# Nanobody variants against the ribonuclease VapC

Target, ribonuclease VapC from Pseudomonadota: MAYLIDTNVLCEQRKGPSADPGVQRFALRCEEEGDQPQISAISLGEIRYGIEKLRHRGDLPQADGLENWFAEVLFEYQNRVLPVDAEVAQLWGHLRVPHQQDPVDKLIAATAIAHGLTMVTRNVRHFQQAGLDIVNPFSN

Starting nanobody: QLQLVESGGGLVQAGGSMRLSCAASRNDNIFIMGWHRQAPGKQRELVAKIRGSSTSYADSVKGRFTISRDNTKNTVYLQMNSLKVEDTAVYYCAAYDSLEFRIYWGQGTQVTVSS

Predicted complex (target, then binder):
Amino acid sequence: MAYLIDTNVLCEQRKGPSADPGVQRFALRCEEEGDQPQISAISLGEIRYGIEKLRHRGDLPQADGLENWFAEVLFEYQNRVLPVDAEVAQLWGHLRVPHQQDPVDKLIAATAIAHGLTMVTRNVRHFQQAGLDIVNPFSN
Amino acid sequence: QLQLVESGGGLVQAGGSMRLSCAASRNDNIFIMGWHRQAPGKQRELVAKIRGSSTSYADSVKGRFTISRDNTKNTVYLQMNSLKVEDTAVYYCAAYDSLEFRIYWGQGTQVTVSS
Repeated sequence: MAYLIDTNVLCEQRKGPSADPGVQRFALRCEEEGDQPQISAISLGEIRYGIEKLRHRGDLPQADGLENWFAEVLFEYQNRVLPVDAEVAQLWGHLRVPHQQDPVDKLIAATAIAHGLTMVTRNVRHFQQAGLDIVNPFSN
Repeated sequence: QLQLVESGGGLVQAGGSMRLSCAASRNDNIFIMGWHRQAPGKQRELVAKIRGSSTSYADSVKGRFTISRDNTKNTVYLQMNSLKVEDTAVYYCAAYDSLEFRIYWGQGTQVTVSS
């Protein structure tokens, strides 16, 4: 077991049988091998931000639907959420120089690097960092 | 604050049944309740959860375990049938408070299934 999934992979898994076939195969392989992928606490913040944007613009039915799903994710992933501790935070600062782009992605990358995890993401270019192994599970 | 008290664990023969209970000290803002378990040498895993009338189960327990909730008693139950040795674990009650964005845990109850 050695995976950190990003926010987009987690959200794709919400679709269940309608999810991207590659993402479904990744989930099945993890189940067969007894791997339980981890997520960053930052992904929780990204999902919360998305919910709050929907509420702010008045899209309450969609916000409530995401809220229900997110509560279930939190309930399931309780022991698989990795925090931003002091070591992750310092690594994050290191990764932001000289290229400042995508600071949130770099924070998730710092989490994966600090824990020796393979990053699972669609956005391979956003996570190209020294010392980070990356897998794109998506079929397309 | 929310306190969760589990009961009902113990020793049972394979093929047998057992019912776990978890009493909550309050019911307001408790959006999800459910059960996780941790077998020796394994990570804690979700077993079952209930949100309103919606229930969900781990694949390994579907058809054998049933979760239910009695809001008048602030209690969630896990009925475990056709128990297998691999169901041996510490079972933890959990509840998600939607106002605090927080999960509360019970102290755990041991379930041991002997062959």

The site centers on a target helix bearing Asn68, Ala71, Glu72, Leu74, Phe75 and Glu76, with Arg48 and the loop residues Gln78 and Asn79 nearby. The binder meets it with all three CDRs and part of its framework. Numbering is sequential along each chain and follows no antibody scheme.

All structures and binding outcomes here are computed predictions, not measurements. Each step is made from, and compared with, the working design, meaning the best variant so far.

## Step 1: G34I and K49R

With G34I in CDR1 and K49R in CDR2, the modelled interaction gets much weaker. Beforehand, binder Gly34 grazes target Phe75, while binder Lys49 rests against target Glu72 and Phe75. Both swaps add bulk near that ring, but the variant cannot be reliably placed on the target, and their effects are not separated here.

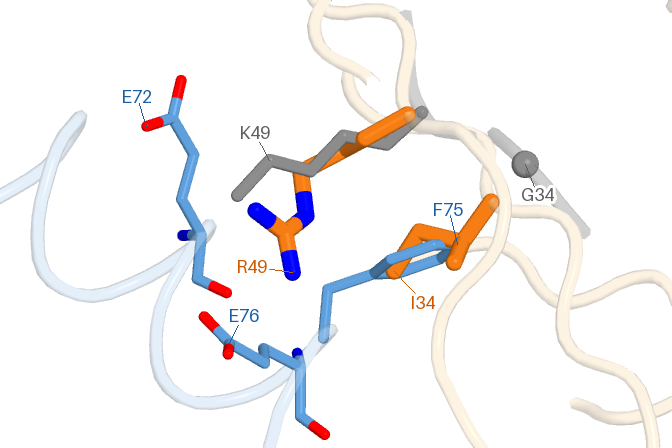
G34I and K49R overlaid on the earlier pose, with old side chains gray, new ones orange, and target Glu72, Phe75 and Glu76 blue. These views use one predicted model apiece and draw its polar contacts as dashes; the text follows the consensus of the predictions, so the two can differ.

## Step 2: G34E

G34E alone comes out far behind in the prediction. The glycine's faint contact with target Phe75 gives way to an uncertain binding mode. A carboxylate would plausibly sit badly against an aromatic ring flanked by acidic residues, though size alone could be responsible.

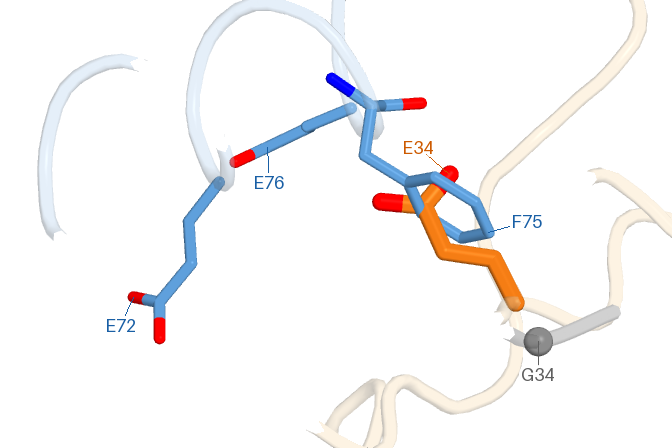
G34E overlaid on the earlier pose, beside target Glu72, Phe75 and Glu76.

## Step 3: G34A

The G34A variant is much less likely to bind, by the model. Adding just a methyl group beside target Phe75 leaves no dependable complex. This suggests that binder Gly34, despite its minimal contact, matters because it leaves room for the ring.

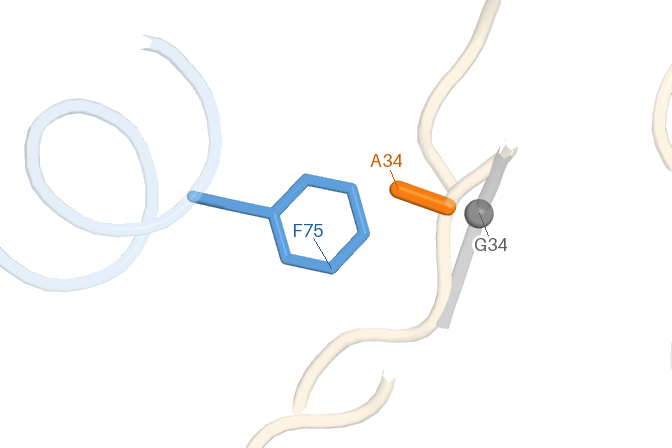
G34A overlaid on the earlier pose, next to target Phe75.

## Step 4: G34P

G34P is predicted to destabilize the complex severely. No clear arrangement around target Phe75 emerges. Proline restricts the backbone, but the simplest reading of all four replacements is that binder position 34 has no space for a side chain.

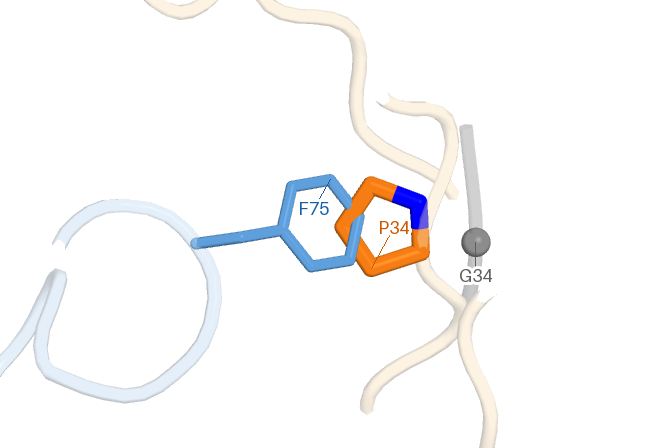
G34P and target Phe75, shown in the earlier pose.

## Step 5: M33D, K49V and R51G

Together, M33D, K49V and R51G make the modelled interaction far weaker. In the working design, binder Met33 hardly reaches target Phe75, while binder Arg51 lies against target Asn68 and forms a salt bridge with Glu72. The variant has no trustworthy placement. Stripping positive charge from CDR2, opposite an acidic residue, may contribute, as may putting aspartate at a probably inward-facing CDR1 position.

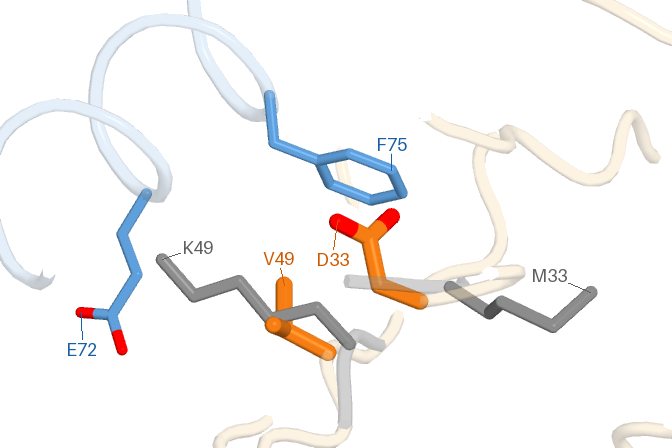
K49V and M33D overlaid on the earlier pose, with target Glu72 and Phe75.

## Step 6: I103V

I103V, in CDR3, comes out ahead in the prediction and enters the working design. Isoleucine and valine both rest against target Gln78. The swap keeps a branched hydrophobic side chain while trimming a carbon, and the contacts do not explain the gain.

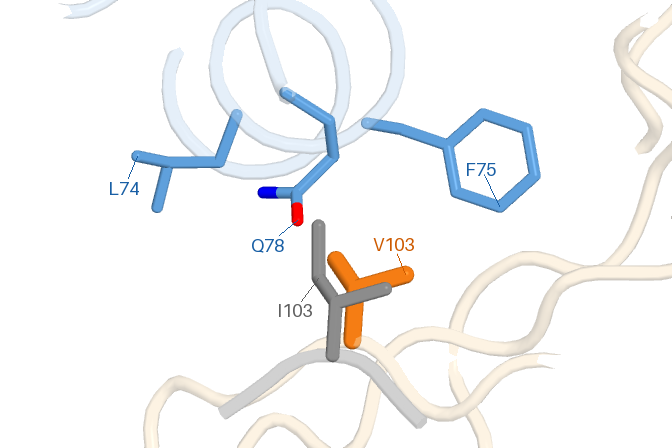
I103V with target Leu74, Phe75 and Gln78.

## Step 7: R51L, A95D and F101V

Combining R51L with the CDR3 swaps A95D and F101V leaves the nanobody much less likely to bind, by the model. Previously, binder Arg51 pairs with target Glu72, binder Ala95 skims target Phe75, and binder Phe101 leans on target Arg48. The new contacts are unresolved. A lost salt bridge or a buried aspartate could be costly, but no swap is isolated.

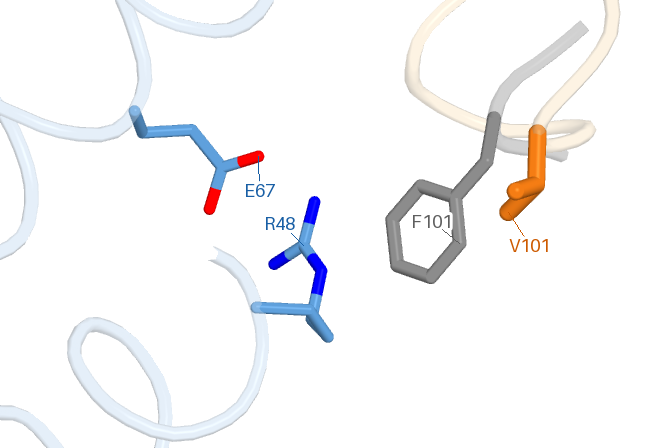
F101V overlaid on the earlier pose, near target Arg48 and Glu67.

## Step 8: A95Y

After A95Y, the modelled interaction gets much weaker. Binder Ala95 has only marginal contact with target Phe75, and the tyrosine variant finds no convincing orientation. A large ring may disturb the binder's own packing at the base of CDR3.

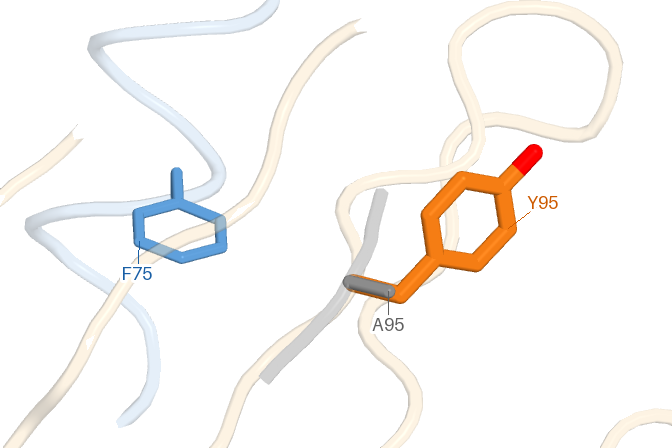
A95Y and target Phe75, shown in the earlier pose.

## Step 9: A94V

A94V is predicted to destabilize the complex greatly. Binder Ala94, in CDR3, sits directly against target Phe75, whereas with valine the docking becomes uncertain. The fit around the ring is probably too close to admit a branched side chain, even a hydrophobic one.

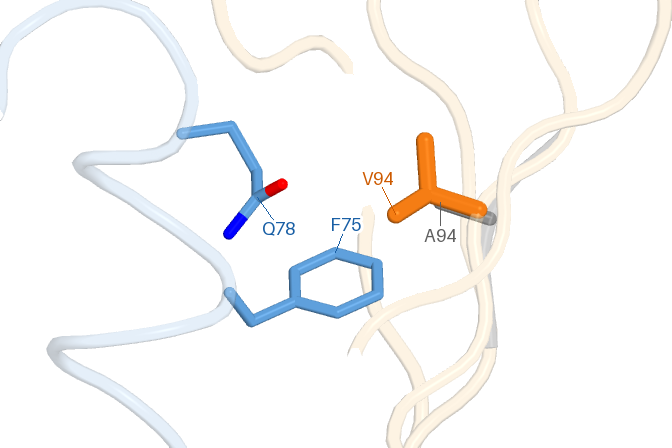
A94V with target Phe75 and Gln78.

## Step 10: R51P and Y96V

The pair R51P and Y96V falls far behind in the prediction. It removes the binder arginine that pairs with target Glu72 and the CDR3 ring that covers target Ala71 and Leu74, and no reliable complex remains. Proline could distort CDR2, and valine may be too short for the hydrophobic patch.

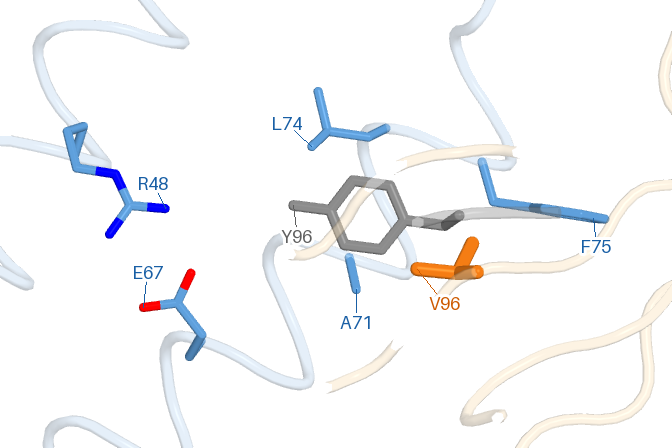
Y96V among target Arg48, Glu67, Ala71, Leu74 and Phe75.

## Step 11: R51H and F101D

R51H with F101D leaves the modelled interaction about level, so the working design stands. Binder His51 replaces the salt bridge to target Glu72 with a hydrogen bond and lies against Asn68 and Glu72. Binder Asp101 forms a salt bridge with target Arg48, where phenylalanine only packed, but approaches the like-charged target Glu67.

Elsewhere, binder Val103 reaches target Phe75, binder Phe31 leaves target Asn68 and Ala71, and binder Lys49 loses its salt bridge to target Glu72. Gains and losses may roughly cancel.

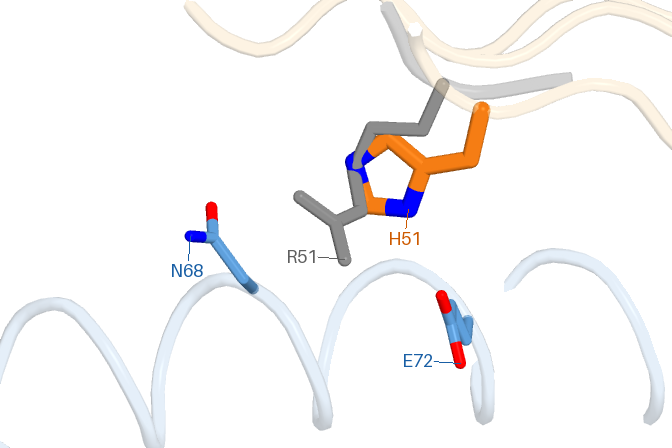
R51H with target Asn68 and Glu72.

## Step 12: K49R

K49R on its own makes binding much less likely, by the model. Binder Lys49 both touches target Phe75 and forms a salt bridge with Glu72, while the arginine variant has no well-defined position. Since the charge is retained, the broader guanidinium group probably fits poorly. Each swap from step 1 has now scored badly alone.

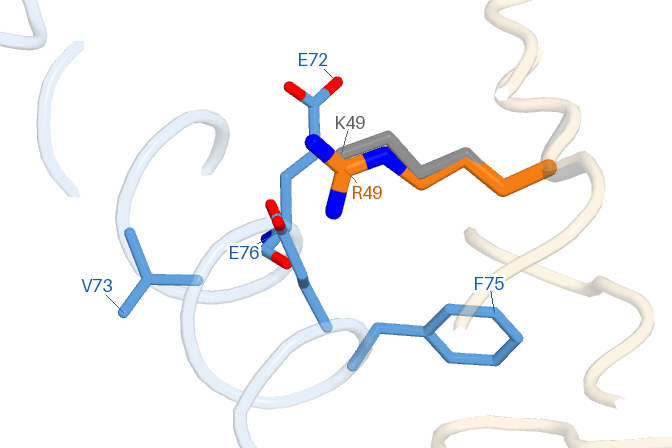
K49R overlaid on the earlier pose, with target Glu72, Val73, Phe75 and Glu76.

## Step 13: F31P, Y57F and Y96F

With F31P, Y57F and Y96F, the modelled interaction gets stronger, and all three are carried forward. In CDR1, binder Pro31 gives up the phenylalanine's contacts with target Asn68 and Ala71. Binder position 57, in CDR2, has no lasting target contact before or after, and binder Phe96 covers target Ala71 and Leu74 as tyrosine did.

Other residues shift. Binder Arg51 gains a hydrogen bond to the backbone of target Asn68, binder Phe101 moves from target Arg48 to Glu67 and Phe70, and binder Lys49 stops packing against target Glu72. The benefit may come from the loops settling differently, but it cannot be assigned to one swap.

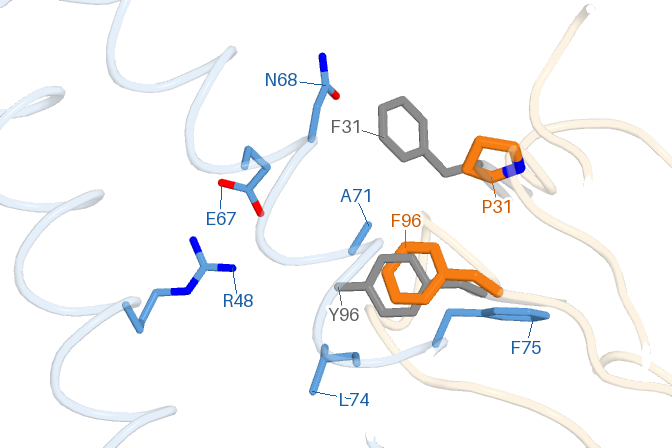
Y96F and F31P with target Arg48, Glu67, Asn68, Ala71, Leu74 and Phe75.

## Step 14: F96Y and F101R

The reversion F96Y together with F101R is predicted to stabilize the complex, and this variant becomes the working design. Binder Tyr96 keeps the ring on target Ala71 and Leu74. Where binder Phe101 lay against target Glu67, Phe70 and Leu74, Arg101 forms a salt bridge with Glu67 and rests on Arg48.

Binder His36 also gains contact with target Glu76, and binder Arg44 regains a backbone hydrogen bond with target Asn79. The new salt bridge may outweigh repulsion from nearby target Arg48 and Arg55, although F101R is not tested alone.

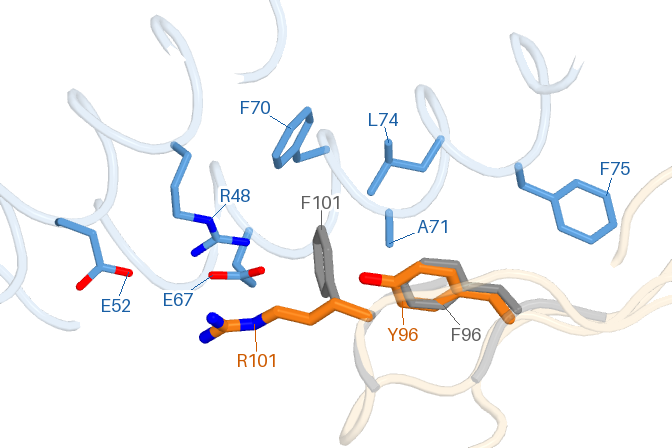
F101R and F96Y with target Arg48, Glu52, Glu67, Phe70, Ala71, Leu74 and Phe75.

## Step 15: I32V and R101Q

I32V plus R101Q comes out far behind in the prediction. Binder Val32, in CDR1, retains the isoleucine's contacts with target Ala71, Glu72 and Phe75, but binder Gln101 loses the salt bridge and scarcely reaches target Arg48 or Glu67.

Binder Arg51 loses its hydrogen bonding to target Asn68 while settling against Glu72, and binder Val103 leaves target Phe75. A new salt bridge from binder Lys49 to target Glu76 apparently does not compensate. Either the missing charge or looser packing by valine could be responsible.

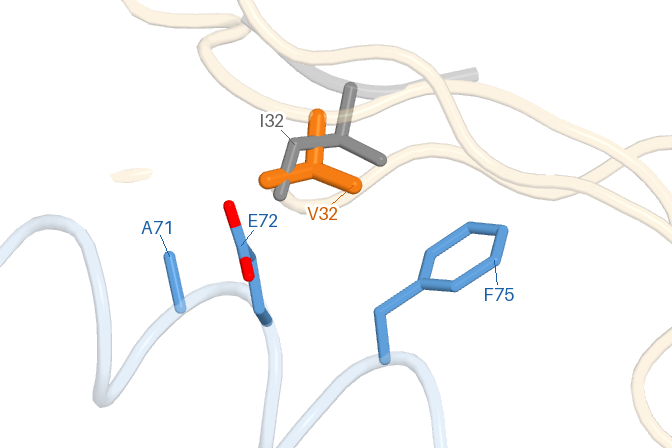
I32V with target Ala71, Glu72 and Phe75.

## Step 16: Y96R

Y96R sharply weakens the modelled interaction. Binder Tyr96 lies on target Ala71 and Leu74, and the arginine variant cannot be placed with any certainty. That nonpolar patch presumably suits an aromatic ring better than a flexible, charged chain.

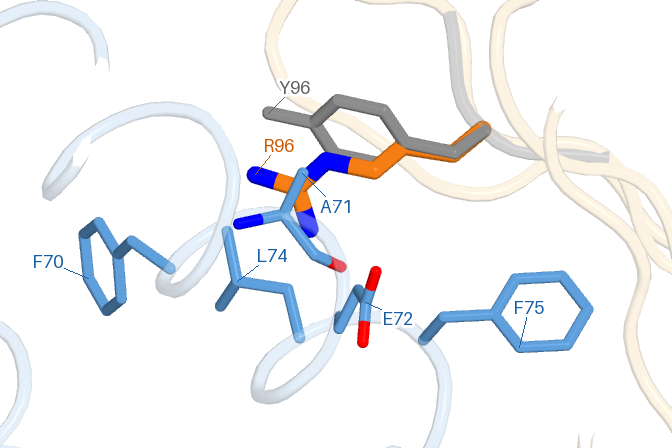
Y96R overlaid on the earlier pose, with target Phe70, Ala71, Glu72, Leu74 and Phe75.

## Step 17: Y96F and R101N

With Y96F and R101N, the nanobody is less likely to bind, by the model. Binder Phe96 preserves the contacts with target Ala71 and Leu74, whereas the short, neutral Asn101 only brushes target Arg48, Glu67 and Leu74. Loss of the salt bridge is a plausible cause, though an effect of the missing hydroxyl is not excluded.

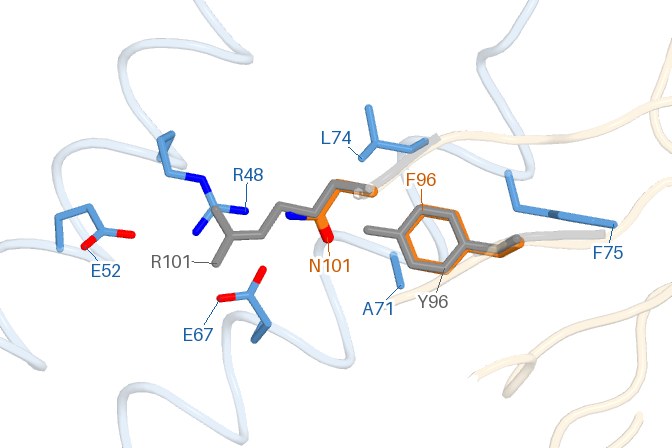
R101N and Y96F with target Arg48, Glu52, Glu67, Ala71, Leu74 and Phe75.

## Step 18: A95K and R101L

A95K with R101L is predicted to destabilize the complex heavily. The variant yields no credible binding geometry. Leucine cannot reproduce the salt bridge from binder Arg101 to target Glu67, and lysine adds bulk and charge where binder Ala95 just grazed target Phe75. Crowding at position 95 would agree with step 8, but both swaps may contribute.

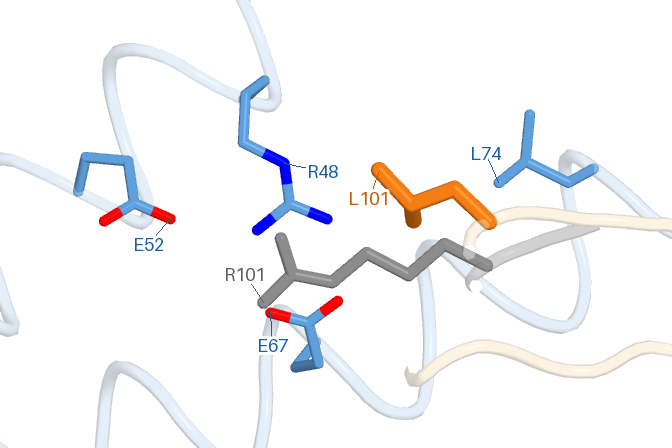
R101L overlaid on the earlier pose, with target Arg48, Glu52, Glu67 and Leu74.

## Final design: F31P, Y57F, F101R and I103V

The best design overall is that of step 14. It comes out far ahead of the start in the prediction, with a confidently modelled interface.

Final nanobody: QLQLVESGGGLVQAGGSMRLSCAASRNDNIPIMGWHRQAPGKQRELVAKIRGSSTSFADSVKGRFTISRDNTKNTVYLQMNSLKVEDTAVYYCAAYDSLERRVYWGQGTQVTVSS

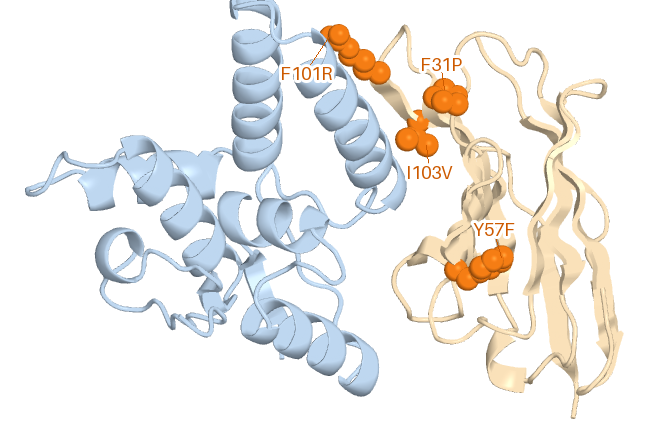
The final complex, with the target pale blue, the binder pale orange, and side chains that differ from the start as orange spheres.

## What this target wants from a binder

The predictions favor a close-fitting pocket for target Phe75, lined by binder Ile32, His36, Leu46, Lys49, Ala94 and Val103, with glycine at 34 and alanine at 95. They also favor an aromatic ring at binder position 96 over target Ala71 and Leu74, and valine over isoleucine at 103.

Polar contacts surround this core. Binder Lys49 and Arg51 pair with target Glu72, and hydrogen bonds join binder Arg51, Trp105 and Arg44 to target Asn68, Gln78 and Asn79, respectively. Binder position 101 accepts varied chemistry, but the best variant has arginine reaching target Glu67, a preference inferred only from combined swaps.

The predictions disfavor any tested side chain at binder position 34, added bulk at 94 or 95, and arginine at 49 or 96. Around target Phe75, even conservative enlargements are predicted to be costly.